# Reshaping an antibody against a polysaccharide deacetylase

A loop tryptophan stands out at this site on polysaccharide deacetylase from Arthrobacter sp. Hiyo8, a surface it shares with other aromatic rings, a lysine and a glutamate. The binder is an antibody Fv.

Target sequence: MSTGHSYSLRAWYQSTAKTQFEVYYRNKLGTWTYWTASPWFAANTSYEQAIWDTPPVPAGAEAISFGLNLFSDGQLATDDYEMYDTVGAPSP

Starting design: VH: EVQLVESGGGLVQPGGSLRLSCAASGFTSSTSQLHWVRQAPGKGLEWIGEIPFQNGVSNVHEKFKDRFTISVDKAKNSAYLQMNSLRAEDTAVYYCTRFYVGHVGTQALDVWGQGTLVTVSS VL: DIQLTQSPSSLSASVGDRVTITCRASESVDYRFRRLLQWYQQKPGKAPKLLIYAASNLQSGVPSRFSGSGSGTDFTLTISSLQPEDFATYYCQQDFLDPTFGQGTKLEIK

Every structure and every shift in binding described here comes from computation, not measurement. Binder residues carry H: (heavy chain) or L: (light chain), and target residues have no prefix. Numbering runs sequentially along each chain, not by an antibody scheme. Each round modifies the current lead, initially the starting design.

## Round 1

What do H:H103->D in CDR-H3 and L:Y31->H in CDR-L1 do together?

Prediction: The modelled interaction is essentially unchanged, and neither replacement is kept. Heavy position 103 only grazes the target either way. L:Y31 hydrogen-bonds to E22 and N69 and lies against both, as well as F71. Histidine retains the E22 bond and F71 contact while L:R32 picks up N69, suggesting that another polar ring can serve here.

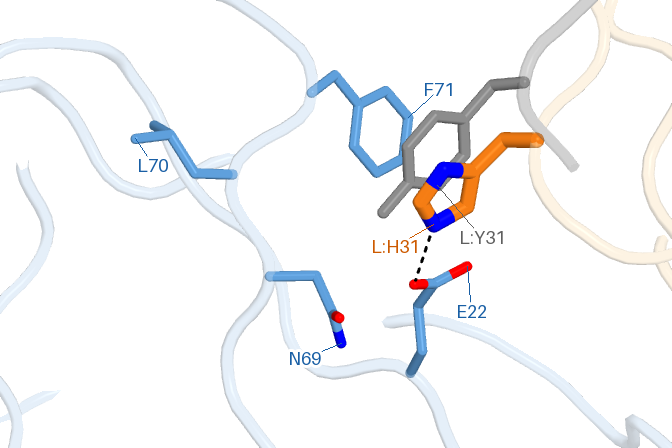
L:Y31->H, with the old side chain gray, the new one orange, and target residues E22, N69, L70 and F71 blue. In every panel, a dashed line is a polar contact in that particular model; only those that persist from model to model count as bonds in the text.

## Round 2

How does the complex respond to H:V104->S in CDR-H3 with L:R34->I in CDR-L1?

Prediction: The pair is expected to destabilize it severely and is dropped. In the current lead, H:V104 pairs its backbone with that of W35, while L:R34 forms a salt bridge with E22, hydrogen-bonds to Q20 and rests on Y34. Isoleucine cannot supply those polar links, but the variant has no reliable placement, and either replacement could contribute.

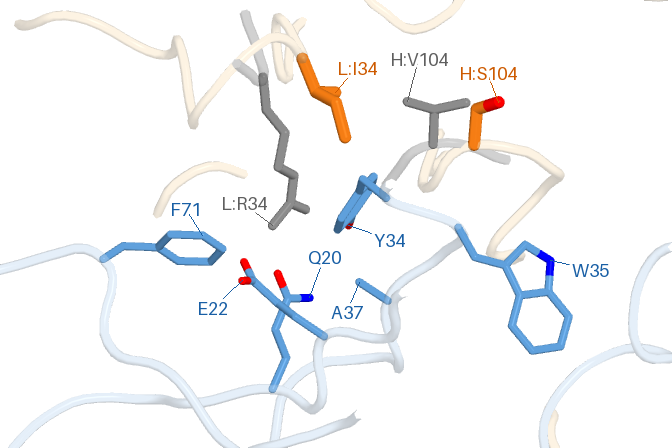
L:R34->I and H:V104->S, with Q20, E22, Y34 and W35.

## Round 3

What follows from H:V101->A in CDR-H3?

Prediction: The modelled interaction gets much weaker, so valine stays. Its branched side chain covers A37 and S38. Alanine probably leaves a gap there, although the variant's position on the target is uncertain.

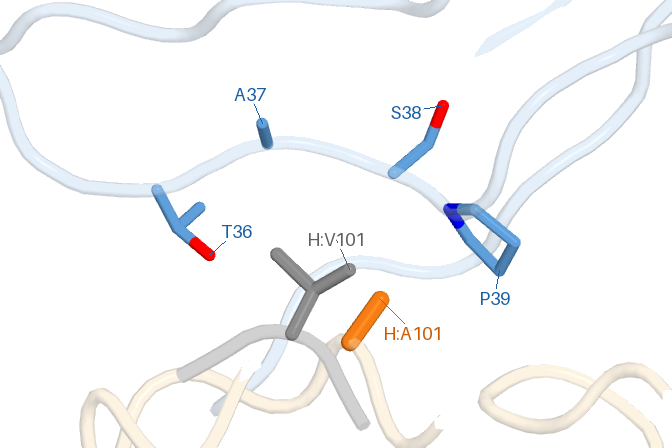
H:V101->A beside T36, A37, S38 and P39.

## Round 4

What happens with H:T31->N in CDR-H1 plus L:Y31->G?

Prediction: Computed binding weakens sharply, and both are discarded. No dependable structure emerges. H:T31 only brushes P39 and W52, so the likelier cause is removing the tyrosine from E22, N69 and F71, though this round does not isolate it.

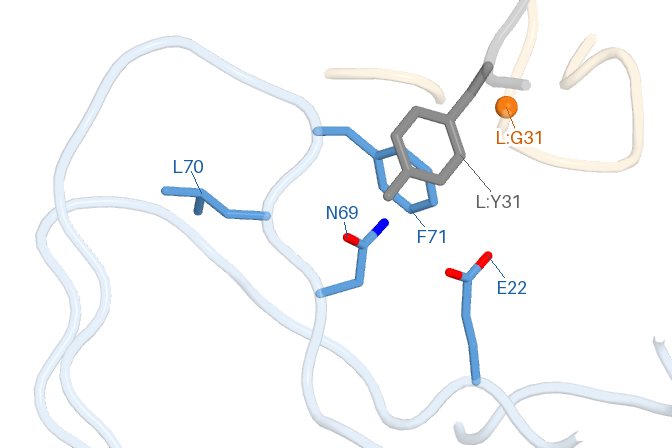
L:Y31->G near E22, N69, L70 and F71.

## Round 5

How does L:R34->A fare alone?

Prediction: It is predicted to destabilize the complex greatly, and arginine remains. The variant cannot be placed with confidence. Alanine, like isoleucine, offers no charge for E22 and no side-chain donor for Q20, which suggests that this spot needs arginine's long, positive side chain.

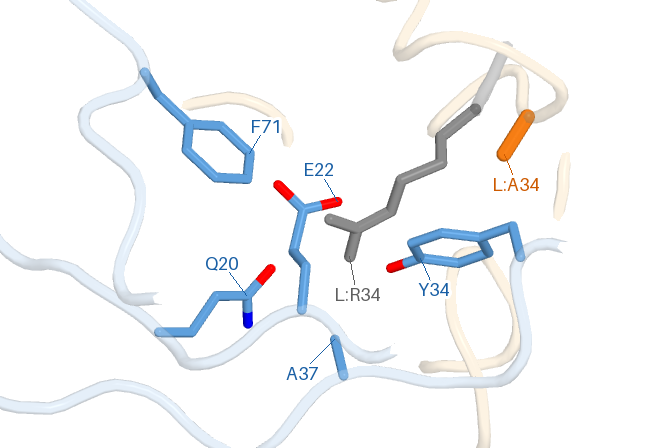
L:R34->A laid onto the earlier design's pose, with Q20, E22 and Y34.

## Round 6

What is the effect of H:E50->Q in CDR-H2?

Prediction: The modelled interaction gets weaker, so glutamate is retained. H:E50 forms a salt bridge with K18. Glutamine has nearly the same shape but is neutral, so the lost charge is the probable cause, though its own contacts are unresolved.

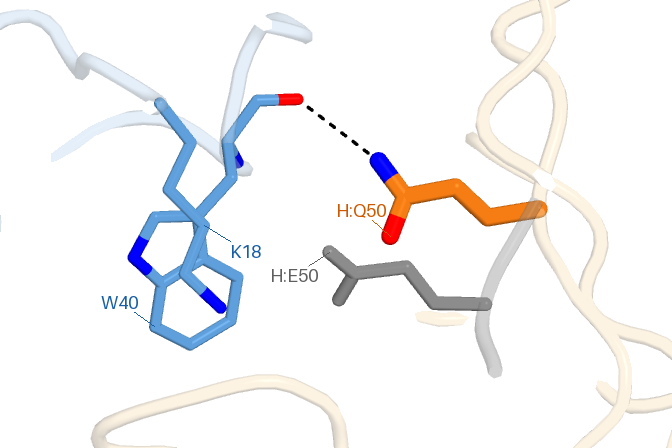
H:E50->Q with K18 and W40.

## Round 7

Where do H:V104->G and L:Y31->G leave the design?

Prediction: They weaken computed binding and are set aside. Again there is no trustworthy bound structure. Glycine could in principle keep the backbone bond to W35, but it cannot replace the tyrosine's contacts with E22, N69 and F71, and it may loosen both loops. The two effects cannot be separated.

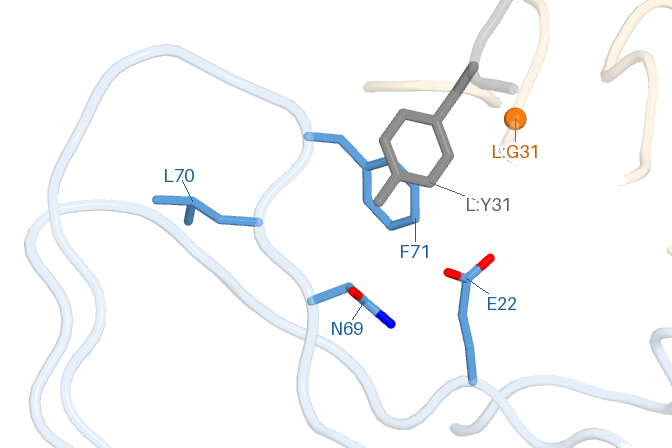
L:Y31->G shown against E22, N69, L70 and F71.

## Round 8

What does H:V104->M do?

Prediction: The modelled interaction gets much stronger, and this variant becomes the current lead. Methionine preserves the backbone bond with W35 and also packs against Y34. Its longer, flexible side chain plausibly reaches a ring that valine cannot, outweighing the lost packing of L:F33 on Y24 and L:R34 on Y34.

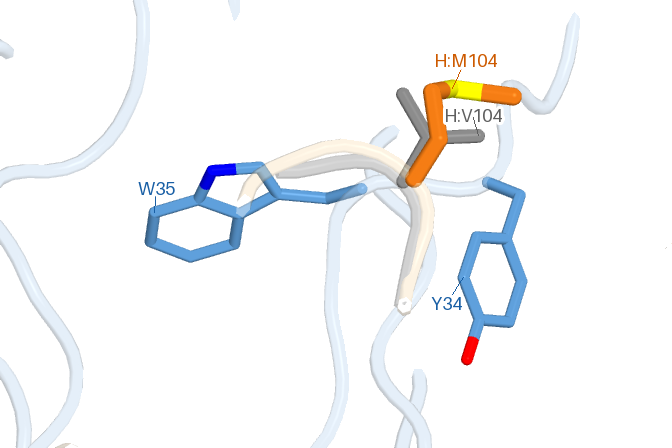
H:V104->M beside Y34 and W35.

## Round 9

How does L:L97->M in CDR-L3 compare?

Prediction: Computed binding holds about level, and leucine stays. Leucine lies against K18, W40 and F71 and bonds to K18 through its backbone, whereas methionine merely skims K18. Meanwhile L:R34 gains a hydrogen bond to Y34 and contact with F71, which may compensate.

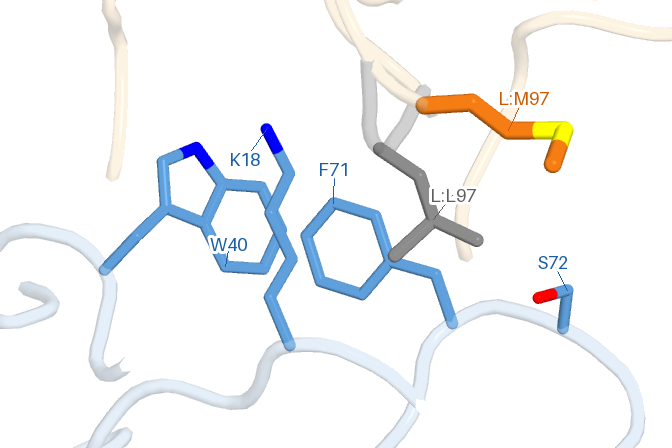
L:L97->M with K18, W40, F71 and S72.

## Round 10

What comes of L:D95->I in CDR-L3?

Prediction: The replacement is predicted to destabilize the complex and is not adopted. Both side chains make only glancing contact with W40. Elsewhere, L:F33 leaves Y34, while H:T31 gains packing on D53 and L:R32 on E22. These mixed shifts do not clearly explain the result.

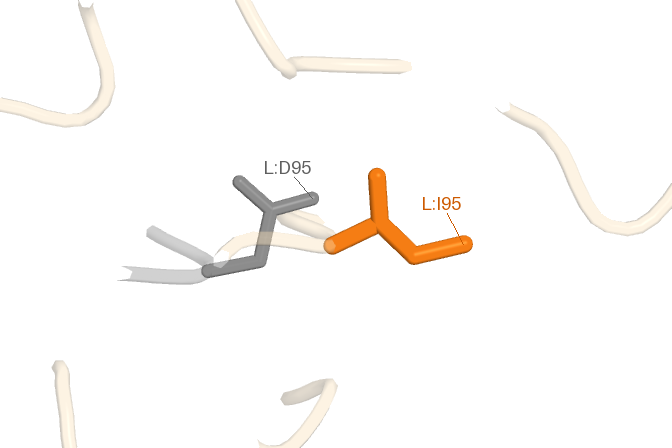
L:D95->I, with no target residue close enough to draw.

## Round 11

How does H:F99->W in CDR-H3 affect the interface?

Prediction: The modelled interaction weakens, leaving the current lead in place. Phenylalanine rests on W40, and tryptophan extends that contact to P39. However, L:L97 loses its backbone bond to K18 and its packing on K18 and W40. In this setting, the larger ring seems to disturb more than it adds, despite new light-chain contacts with Y24 and Y34.

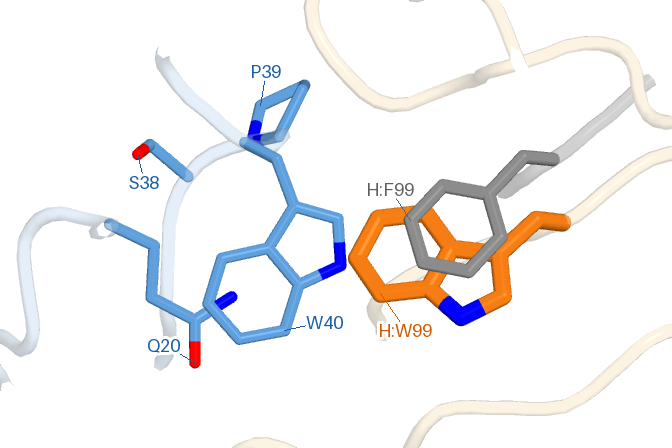
H:F99->W with Q20, S38, P39 and W40.

## Round 12

What if H:F99->W comes with L:L36->F in CDR-L1?

Prediction: Together they are predicted to stabilize the complex, and both enter the current lead. H:W99 again covers P39 and W40, this time without costing L:L97 its contacts. H:N55 gains a hydrogen bond to the W40 backbone and L:R34 one to Y34, although L:Y31 lets go of E22 and L:R32 loses its salt bridge there.

Comparison with round 11 shows that L:L36->F helps when H:W99 is present. Yet phenylalanine scarcely meets F71, where leucine packed, so its benefit is probably indirect, perhaps through how the loops settle around the tryptophan.

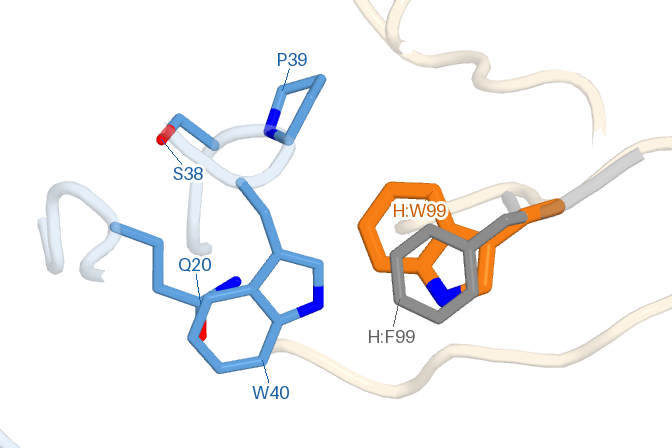
H:F99->W beside Q20, S38, P39 and W40.

## Round 13

What does L:Y31->G do by itself?

Prediction: Modelled binding becomes far weaker, and tyrosine is kept. In the current lead it hydrogen-bonds to N69 and packs against N69 and F71, while the glycine variant finds no convincing placement. Taken with round 1, this suggests that the loop needs a ring here, for contact or to hold its shape.

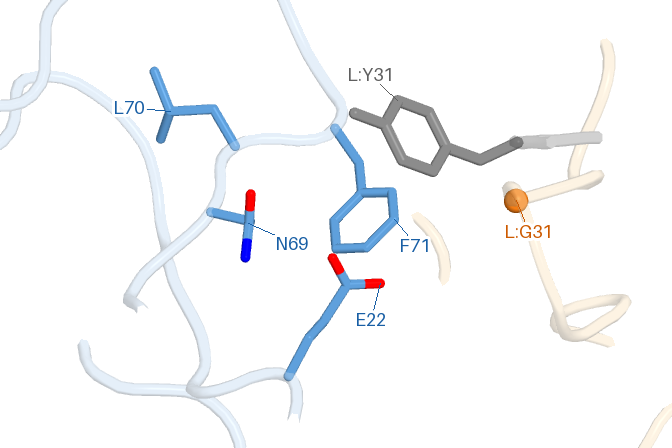
L:Y31->G alongside E22, N69, L70 and F71.

## Round 14

How does L:D95->I fare in the current lead?

Prediction: The modelled interaction gets stronger, and the replacement is carried forward. Aspartate grazes W40, and isoleucine has no lasting target contact. The gains appear on the heavy chain: H:S30 bonds to the D53 backbone, H:P52 meets P39 and H:Q54 meets W52, though H:Q33 loses packing on W40. Given round 10, isoleucine may reseat the antibody favorably only after the aromatic replacements of round 12.

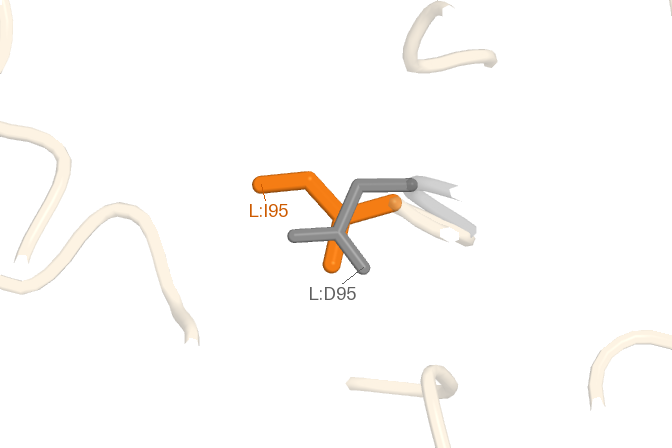
L:D95->I, with no target residue within drawing range.

## Round 15

What results from H:S32->G in CDR-H1 with H:G102->P in CDR-H3?

Prediction: The computed complex is strongly destabilized, and neither is kept. H:G102 makes a backbone hydrogen bond to T36, whereas proline, which has no backbone NH and restricts loop shape, only brushes P55. Heavy position 32 loses its faint touch on P39, H:S30 its bonds to W52 and D53, and H:T31 its packing on P55. New contacts with I51, W52 and W40 apparently fall short. Proline is the likelier cause but is not tested alone.

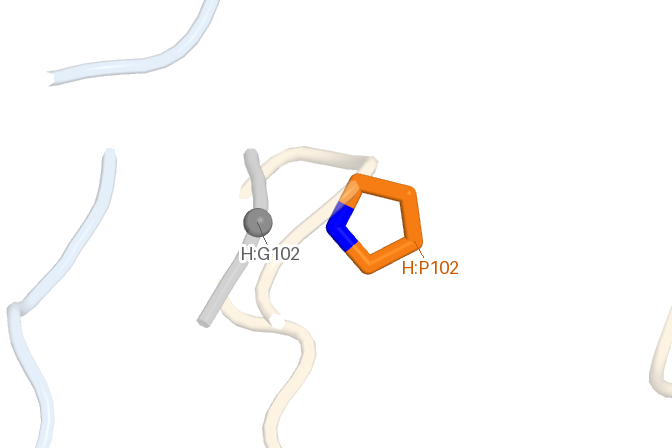
H:G102->P, with the old binder laid onto the new pose and no target residue near enough to draw.

## What the target wants

The best design comes from round 14. It carries H:F99->W, H:V104->M, L:L36->F and L:D95->I, and is predicted to bind much more strongly than the start.

Final design: VH: EVQLVESGGGLVQPGGSLRLSCAASGFTSSTSQLHWVRQAPGKGLEWIGEIPFQNGVSNVHEKFKDRFTISVDKAKNSAYLQMNSLRAEDTAVYYCTRWYVGHMGTQALDVWGQGTLVTVSS VL: DIQLTQSPSSLSASVGDRVTITCRASESVDYRFRRFLQWYQQKPGKAPKLLIYAASNLQSGVPSRFSGSGSGTDFTLTISSLQPEDFATYYCQQIFLDPTFGQGTKLEIK

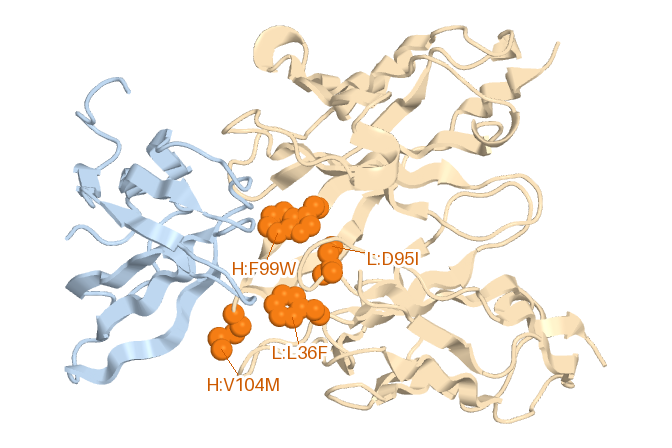
The whole final complex, with the target pale blue, the binder pale orange and side chains that differ from the start as orange spheres.

The predictions favor matched charges: arginine at L:R34 for E22, with hydrogen bonds to Q20 and Y34, and an acid at H:E50 for K18, which L:D98 also engages. They favor nonpolar cover from H:M104 on Y34, H:V101 on A37 and H:W99 on P39 and W40, plus a polar ring at L:Y31 for N69 and F71. Backbone bonds from H:G102 and H:M104 fasten CDR-H3 to T36 and W35.

The predictions argue against neutralizing L:R34 or H:E50, trimming H:V101 to alanine or L:Y31 to glycine, and probably against proline at H:G102. Some gains depend on context: H:W99 is favored alongside L:F36, and L:I95 once both are present.